The starting design is a three-helix minibinder of 66 residues, set against a DUF559 domain-containing protein from Actinomycetes. Nothing here was measured: both structures and outcomes are computer predictions.

Target: MTVDDFPLVHPAEVVACALTCLDELDAICVADAALNHGDTTKEEIAELLVGRYSKAARLRLDQADAAARSHVETRTRLCLRETGLRVETGVVLEGIGEVDALVEGWLIVEDDGFEFHSSKEQFVRDRHRDQRALAAGYVPLRLTYDDVAAGEKAIVGIVSRALRGIAHSQRLYIPENRTVLRNLGWV

Starting binder: PATKEEILEKYREAREAIFNPPPDDDDDDDRRRRFRRFFRRRRGGDAELFYRFLRAGREIKRLLRQ

This is the structural model for those sequences.
């Protein structure tokens, strides 16, 4: 038996069914997964979304993003975009690498991966990456799996509180004492 | 580890569930509308069925091309 002999459903048909049949968030998660794995393309899926009742599915397809490596990334970005925040995905930042989501150009929002077997060396590399992000003017924020599983209000609440807190911090502190400034090498 | 035959059978079952869900009491012939009502009532994690189906298809492609 060859692939051509077995009645495989084309992945584009699977995604088109998901986009029309599932709730919006689940549908886009399925589309993202198929796109990320290279199972199909937006063009192939769009060819199947025809007729006068396919508008909602096409709008959902427009929101799909192959850069999402898991449904957790999909859920996070969509929840944040619904607030009107600017969310960029798959962005590669110099000295930092690819980030899950860059919010408003400066807040790095990442879904914390499941890594039972992380080494001490990996932990140190992650901390140094965070230090480089902070020095470059970014703020790293990590969401746990449980944070995302708790849903839209939890995701938006965490990000909103972080944005508000950072805005307040930027009003508060550059040291004005010249001895302190000299000790830090700023003067 | 699943045999080739087990993988193919699971794929056929998932294909049937996704594309030919059983009708309910409603006279709606739109299979996609019937699918949403059927799976919403009977299974949490409807997206998980789709993930498994896509993954099974990739596995079958790999096995049949060996």
């Amino acid at each position: 038996m060859t692939v051509d002999d077995f009645p495989l459903v084309h992945p584009a048909e699977v995604v088109a069914c998901a986009l029309t049949c599932l709730d919006e968030l689940d549908a886009i998660c399925v589309a993202d997964a198929a796109l990320n794995h290279g199972d199909t393309t937006k063009e192939e899926i769009a060819e199947l979304l025809v007729g006068r009742y396919s508008k909602a599915a096409r709008l959902r397809l427009d929101q799909a993003d192959a850069a999402a490596r898991s449904h957790v990334e999909t859920r996070t970005r969509l929840c944040l975009r619904e607030t009107g925040l600017r969310v960029e995905t798959g962005v590669v930042l110099e000295g930092i690498g690819e980030v899950d989501a860059l919010v408003e150009g400066w807040l790095i929002v990442e879904d914390d991966g499941f890594e039972f077997h992380s080494s001490k060396e990996q932990f140190v590399r992650d901390r140094h990456r965070d230090q480089r992000a902070l020095a470059a003017g970014y703020v790293p924020l990590r969401l746990t799996y449980d944070d995302v599983a708790a849903g839209e209000k939890a995701i938006v609440g965490i990000v909103s509180r972080a944005l508000r807190g950072i805005a307040h911090s930027q009003r508060l502190y550059i040291p004005e004492n010249r001895t302190v400034l000299r000790n830090l090498g700023w003067v | 580890p699943a045999t080739k035959e087990e993988i193919l059978e699971k794929y056929r079952e998932a294909r049937e569930a996704i594309f030919n869900p059983p009708p309910d009491d409603d006279d709606d012939d739109d299979r996609r509308r019937r699918f949403r009502r059927f799976f919403r009532r009977r299974r949490g994690g409807d997206a998980e069925l789709f993930y498994r189906f896509l993954r099974a298809g990739r596995e079958i492609k790999r096995l049949l091309r060996q």

The binder's helix 1 lies along the target's N-terminal loop, from Phe6 to Val9. Helix 2 reaches the target's Thr20 and Cys21. Helix 3 covers a hydrophobic patch that includes the target's Val14, Leu22 and Val30, and forms a salt bridge to its Asp39. Each variant is built on the best design so far, the incumbent, and compared with it. Mutated residues are always the binder's, and the partners they touch are the target's.

Ile60, in helix 3, rests on the target's Phe6 and Leu8. Is Ile60→Leu likely to hurt the interaction?

Prediction: No, it should help, and this variant becomes the incumbent. Leu60 touches only the target's Leu8, and a few contacts elsewhere lapse. The contacts don't explain the gain, though leucine generally suits a helix better than β-branched isoleucine.

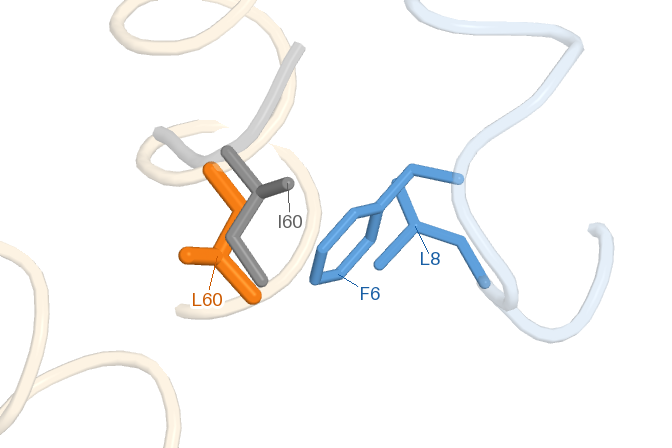
Ile60→Leu beside the target's Phe6 and Leu8, with the old side chain gray, the new one orange and target residues blue. The close-ups each come from a single predicted structure, whose polar contacts are dashed; the description keeps to bonds found in a majority of the models.

Arg36, in helix 2, now has no steady partner, Arg58 lies against His37 and pairs with Asp39, and Leu60 touches the target's Leu8. What do Arg36→His, Arg58→Tyr and Leu60→Ala do to affinity?

Prediction: They reduce it sharply, leaving no reliable binding pose. Tyrosine cannot form the salt bridge and alanine offers less hydrophobic surface, so either could contribute.

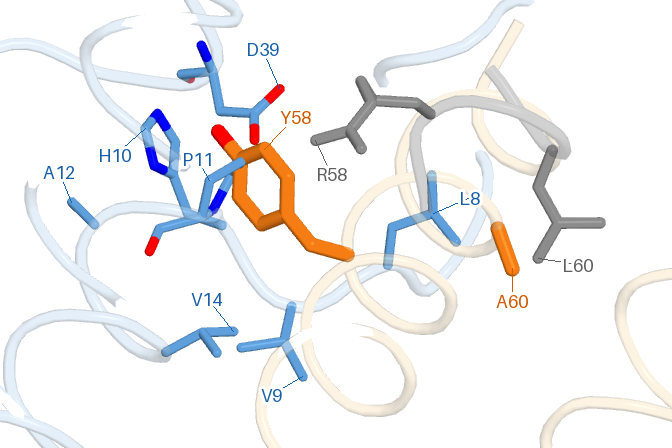
Arg58→Tyr and Leu60→Ala, overlaid on the incumbent's pose, near target residues including Leu8 and Asp39.

Phe50, in helix 3, sits among Val14, Cys17, Ala18, Leu22 and Val30, while Lys61 grazes the target's Leu8 and Arg36 is free. Do Arg36→Leu, Phe50→Trp and Lys61→Val favour or disfavour binding?

Prediction: They strongly disfavour it, and the complex becomes uncertain. Tryptophan may be too large for the patch, but it is not tested alone.

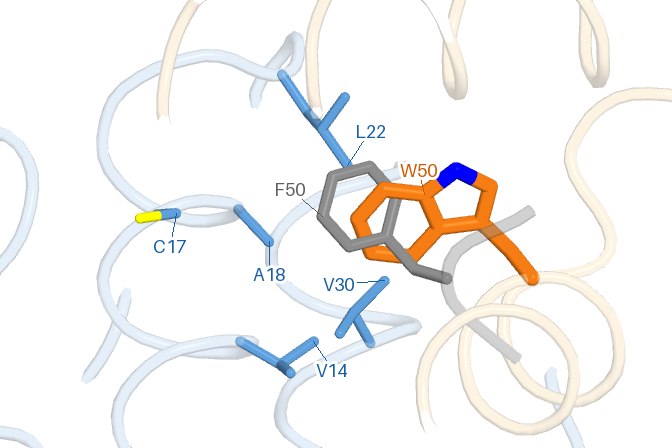
Phe50→Trp among the target's Val14, Cys17, Ala18, Leu22 and Val30.

In helix 1, Lys4 has no regular contact and the binder's Leu8 leans on Phe6. Would Lys4→Arg with Leu8→Lys weaken the interaction?

Prediction: No, it probably stays about the same, and the incumbent stands. Arg4 brushes Asp4, and Lys8 still meets Phe6, presumably through the hydrocarbon part of its side chain. A few contacts appear elsewhere, with no clear benefit.

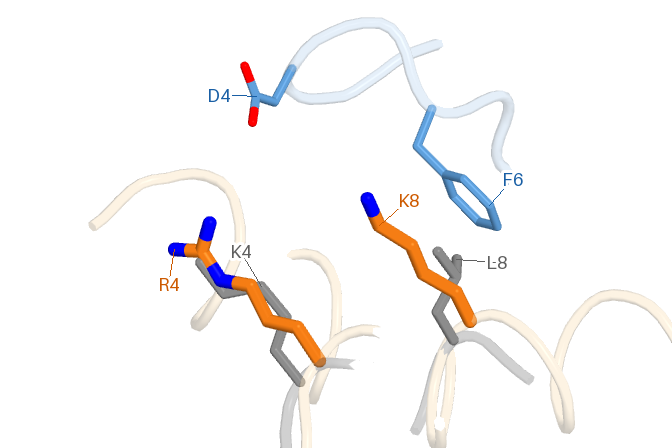
Leu8→Lys and Lys4→Arg beside the target's Asp4 and Phe6.

Arg31, in helix 2, has no steady partner. In helix 3, Tyr51 covers Cys29, Val30 and Ala33, and Leu64 skims Met1 and Val3. How do Arg31→Met, Tyr51→Lys and Leu64→Ala affect affinity?

Prediction: They raise it, and all three pass into the new incumbent. Lys51 keeps Val30 and Ala33, Ala64 settles against Val3, and Met31 has no stable contact. Elsewhere, the binder's Lys4 gains a salt bridge to Asp4, its Arg15 reaches Phe6 and its Lys61 reaches Met1. A closer fit to the target's N-terminus may be the reason, though no single mutation can take the credit.

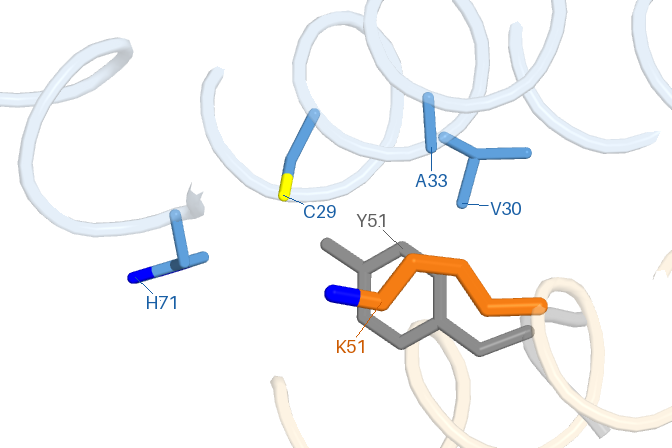
Tyr51→Lys with the target's Cys29, Val30, Ala33 and His71.

The binder's Leu8 lies on Phe6, Phe35 in helix 2 currently lacks a partner, and the loop residue Arg42 just reaches Asp26. Do Leu8→Lys, Phe35→Leu and Arg42→Lys work for or against binding?

Prediction: Heavily against, with no dependable pose. The last two swaps are conservative and involve little direct contact, so suspicion leans toward the charge at position 8, despite its earlier tolerance.

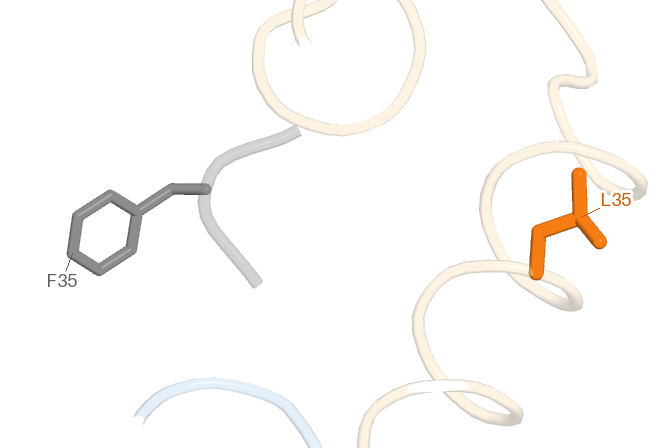
Phe35→Leu overlaid on the incumbent's pose, with no target residue close enough to draw.

Gly45, in the loop before helix 3, makes no lasting contact. Is Gly45→Ile likely to do harm when paired with Leu8→Lys at the Phe6 contact?

Prediction: Yes, a great deal, and the binder has no clear placement. Isoleucine could strain a turn that relies on glycine's flexibility, but the lysine is again a suspect.

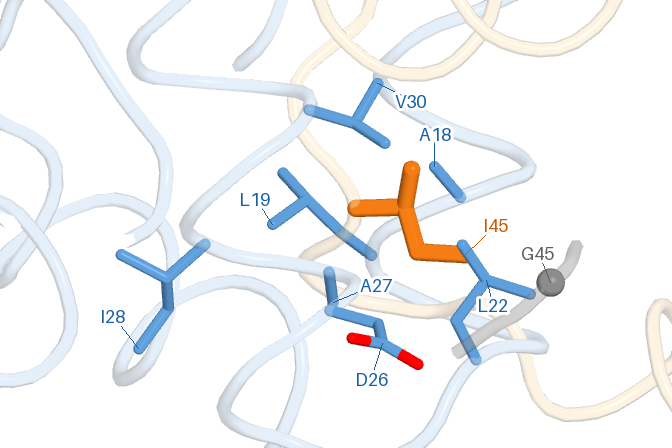
Gly45→Ile overlaid on the incumbent's pose, near target residues including Leu22, Asp26 and Val30.

What does Leu8→Lys alone, replacing the leucine against Phe6, do to affinity?

Prediction: It lowers it drastically, and no trustworthy pose remains. This mutation is enough to account for the previous two results. Leucine is probably the better partner for an aromatic ring, yet lysine was tolerated alongside Arg4 in an earlier incumbent. Its cost seems to depend on the surrounding sequence.

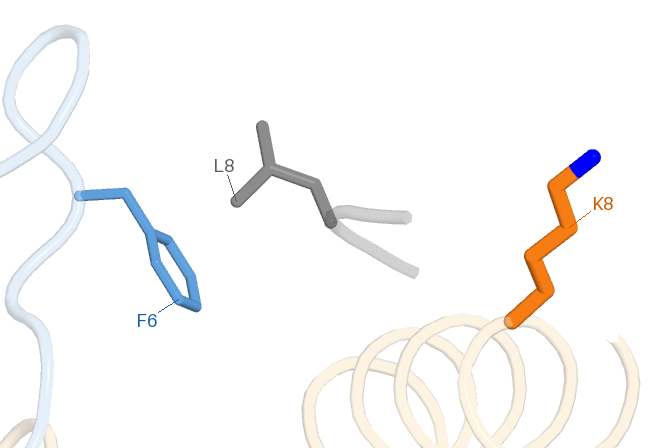
Leu8→Lys overlaid on the incumbent's pose, beside the target's Phe6.

Phe19, in helix 1, touches Val9 and Cys17. Does Phe19→Met favour or disfavour binding?

Prediction: It disfavours it by a wide margin. Met19 holds neither partner, and the binder's Arg15 slips off Phe6. Hydrophobicity alone appears insufficient here, as a flexible chain may not fill the space the way a rigid ring does.

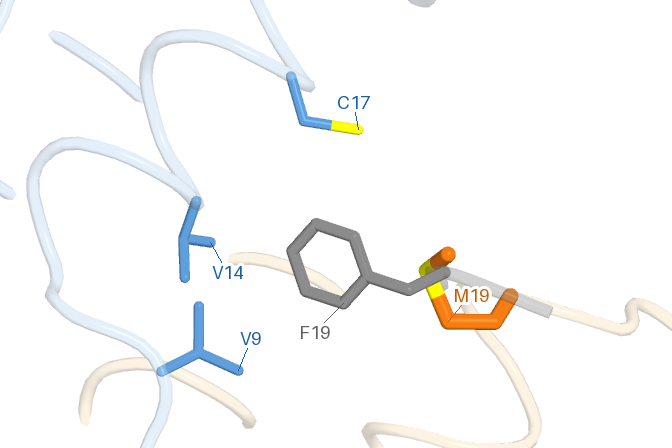
Phe19→Met near the target's Val9, Val14 and Cys17.

Phe38, in helix 2, has no steady partner, the loop residue Gly44 makes a backbone hydrogen bond to Asp26, and Leu60 meets the target's Leu8. Would Phe38→Tyr, Gly44→Ala and Leu60→Arg hurt the interaction?

Prediction: Yes, severely, leaving the docking unresolved. Arginine brings charge to a hydrophobic contact and alanine may reshape the loop, but their effects cannot be separated.

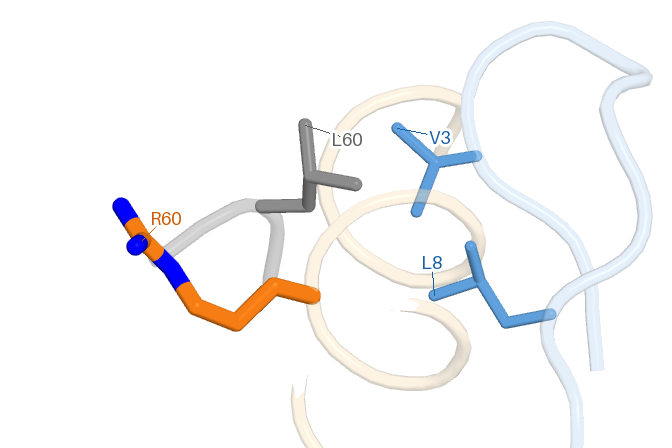
Leu60→Arg overlaid on the incumbent's pose, near the target's Val3 and Leu8.

Phe19 contacts Val9 and Cys17, and Arg58 contacts His37 and Asp39. What happens to affinity with Phe19→Tyr and Arg58→Phe?

Prediction: It falls steeply, and no convincing complex forms. One mutation adds a hydroxyl in nonpolar surroundings and the other removes a salt bridge, so both are plausible causes.

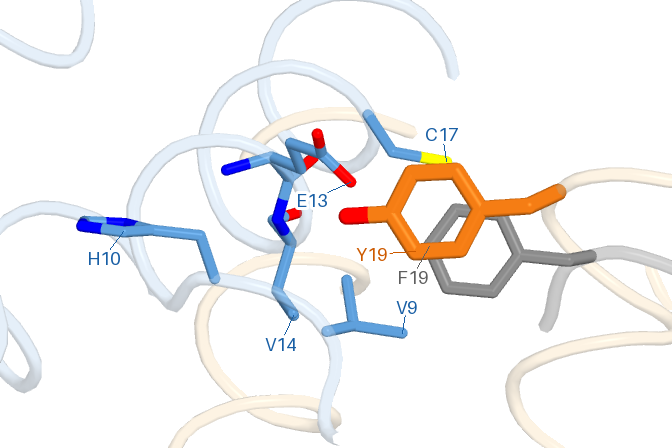
Phe19→Tyr overlaid on the incumbent's pose, near target residues including Val9, Val14 and Cys17.

Tyr11, in helix 1, lies on the target's Phe6 and Leu8 and hydrogen-bonds to the backbone of Val9. Asp46, early in helix 3, touches Leu22. Do Tyr11→Phe and Asp46→Asn favour binding?

Prediction: No, they strongly disfavour it, and the pose is in doubt. Phenylalanine lacks the hydroxyl that probably ties Tyr11 to the loop, although losing the charge at position 46 could also matter.

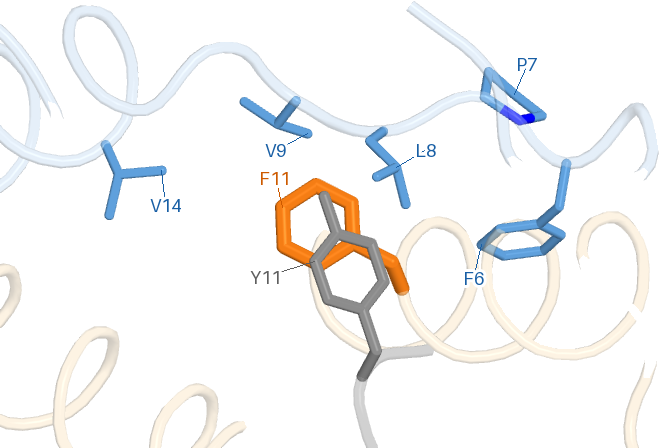
Tyr11→Phe overlaid on the incumbent's pose, with the target's Phe6, Pro7, Leu8, Val9 and Val14.

Arg15, in helix 1, touches Phe6 and Val9 and hydrogen-bonds to the backbone of Pro7, while Phe38 has no partner. Are Arg15→Glu and Phe38→Gln likely to damage the interaction?

Prediction: No, it should stay much the same, so the incumbent remains. Glu15 keeps only Val9, Gln38 makes no steady contact, and the binder's Tyr11 loses Phe6. The hydrogen bond to Pro7 therefore looks dispensable.

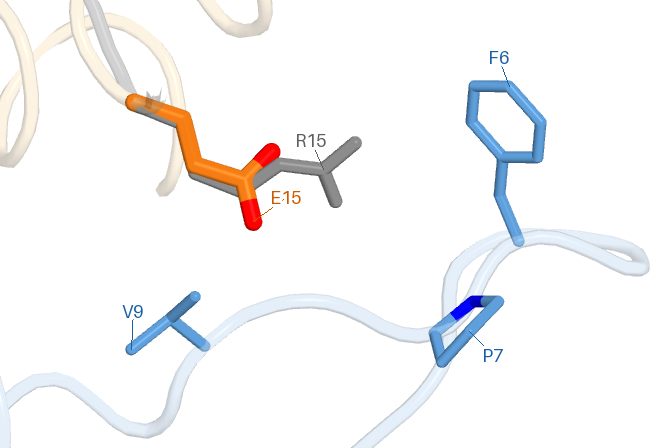
Arg15→Glu beside the target's Phe6, Pro7 and Val9.

Asp46 sits against Leu22. What does Asp46→Phe do to affinity?

Prediction: It reduces it greatly, with no settled pose. A hydrophobic neighbour does not guarantee room for a ring. Aspartate also tends to stabilise the start of a helix, a role that phenylalanine cannot fill and the earlier asparagine may have filled less well.

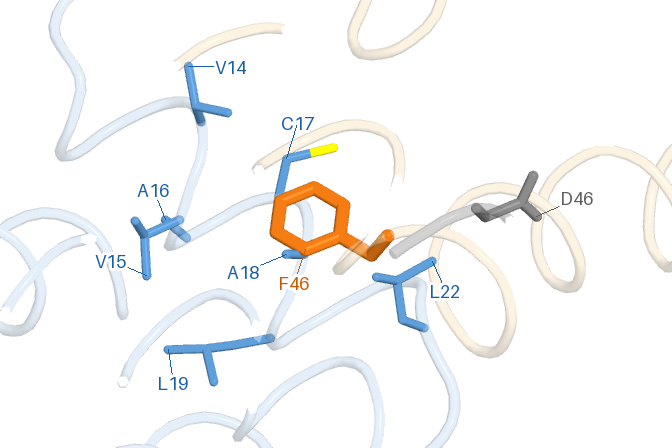
Asp46→Phe overlaid on the incumbent's pose, near target residues including Ala18, Leu19 and Leu22.

Phe50 occupies the patch between Val14 and Val30, and Arg58 pairs with Asp39 beside His37. Do Phe50→Tyr and Arg58→Gln help or hinder binding?

Prediction: They hinder it badly, and the binder cannot be placed reliably. A hydroxyl may be unwelcome in that patch, and neutral glutamine gives up the salt bridge. Every replacement of Arg58 so far accompanies a large predicted loss, though always with other mutations.

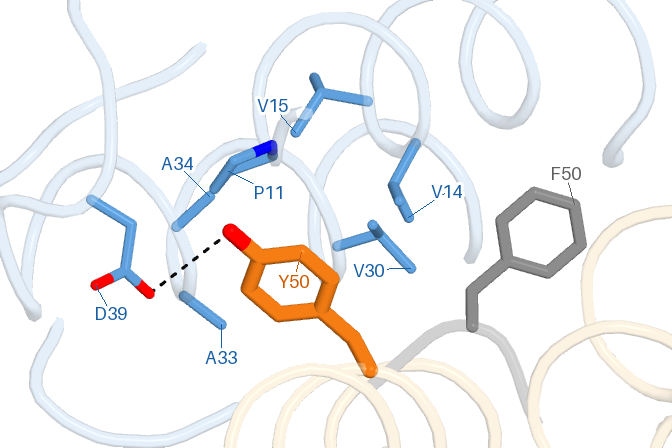
Phe50→Tyr near target residues including Val14, Val30 and Ala33.

Leu54, in the middle of helix 3, rests on Pro11 and Val14. Is Leu54→Tyr likely to hurt the interaction?

Prediction: Yes, very much, leaving no credible pose. This single change suggests a snug nonpolar site that cannot take a longer, polar-tipped ring.

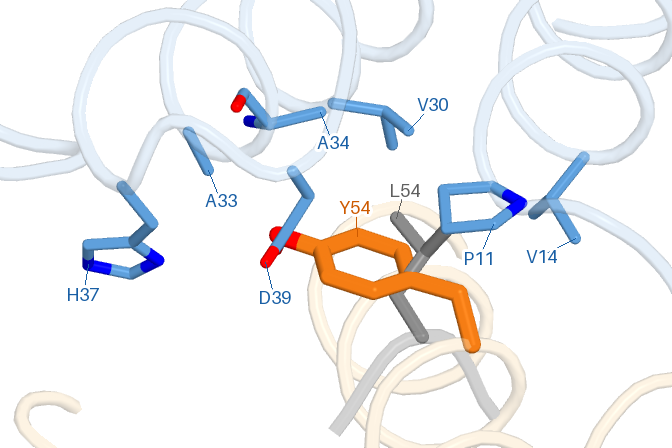
Leu54→Tyr near target residues including Pro11, Val14 and His37.

Arg15 runs along Phe6, Pro7 and Val9, and Phe38 makes no steady contact. How do Arg15→Phe and Phe38→Ile change affinity?

Prediction: They cut it sharply, and the arrangement becomes uncertain. Since glutamate and glutamine were tolerated at these positions, losing the original side chains is an unlikely explanation. The ring may crowd the target's loop, or isoleucine may disturb helix 2.

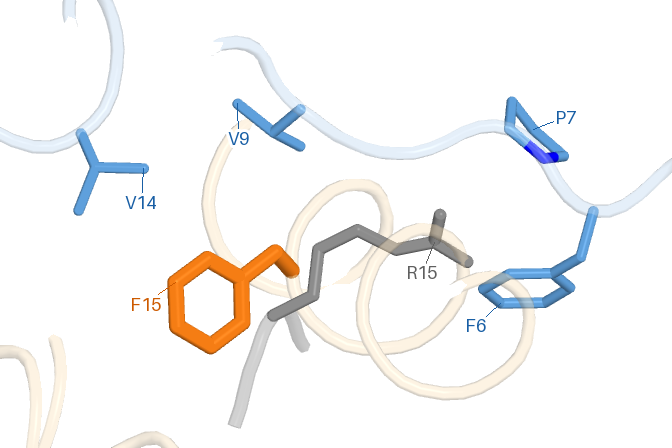
Arg15→Phe overlaid on the incumbent's pose, with the target's Phe6, Pro7, Val9 and Val14.

Phe50 touches Val14, Cys17, Ala18, Leu22 and Val30, and Lys61 touches Met1. Do Phe50→Val and Lys61→Arg favour or disfavour binding?

Prediction: They favour it, and both are kept. Val50 touches only Val30, while Arg61 holds Met1 and adds Pro11 and a salt bridge to Asp39. In helix 2, Met31 now reaches Glu13, and Arg32 pairs with Glu13 and meets Cys17. The binder's Phe19 loses Cys17, and its Arg58 stops packing against Asp39 but keeps the salt bridge. The smaller valine may let helix 2 move closer, or the new charge pair may drive the gain.

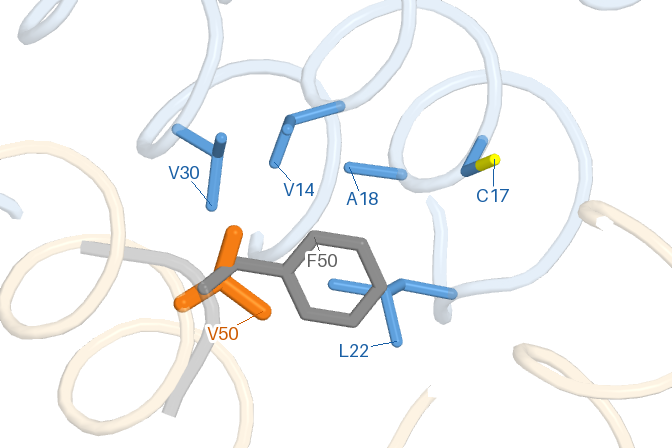
Phe50→Val among the target's Val14, Cys17, Ala18, Leu22 and Val30.

That variant is the best overall, with a confidently modelled interface and far better predicted binding than the start. It carries Arg31→Met, Phe50→Val, Tyr51→Lys, Ile60→Leu, Lys61→Arg and Leu64→Ala.

Final binder: PATKEEILEKYREAREAIFNPPPDDDDDDDMRRRFRRFFRRRRGGDAELVKRFLRAGRELRRLARQ

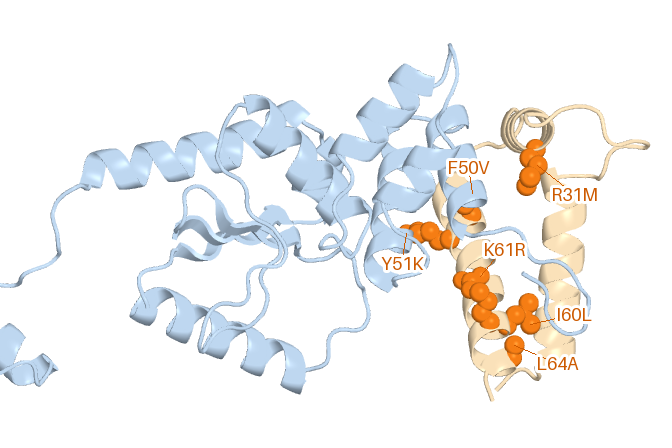
The final complex, with the target pale blue, the binder pale orange and the side chains that differ from the start as orange spheres.

Along the target's N-terminal loop, the predictions favour leucine at binder positions 8 and 60, a phenylalanine at 19 against Val9, and probably a tyrosine at 11 for its backbone hydrogen bond. Position 15 accepts a flexible side chain of either charge, at least in the combination tried.

Over the target's helices, they favour modest aliphatic side chains: the binder's Leu54 on Pro11 and Val14, and its Val50 on Val30. In the final model, the binder's Met31 and Phe35 cover Cys17, and Phe35 also takes over Ala18 and Leu22 from the former Phe50. Positive charges complete the interface, with the binder's Arg58 and Arg61 on Asp39, Arg32 on Glu13 and Lys4 on Asp4. Much of this support comes from grouped mutations or contacts alone.

The clearest things to avoid, each predicted to be costly by itself in the design where it was tried, are lysine at binder position 8, methionine at 19, phenylalanine at 46 and tyrosine at 54. Larger rings at 50 and the loss of Arg58 are also suspect. Overall, the predictions favour well-fitted hydrophobic side chains and paired charges over added bulk.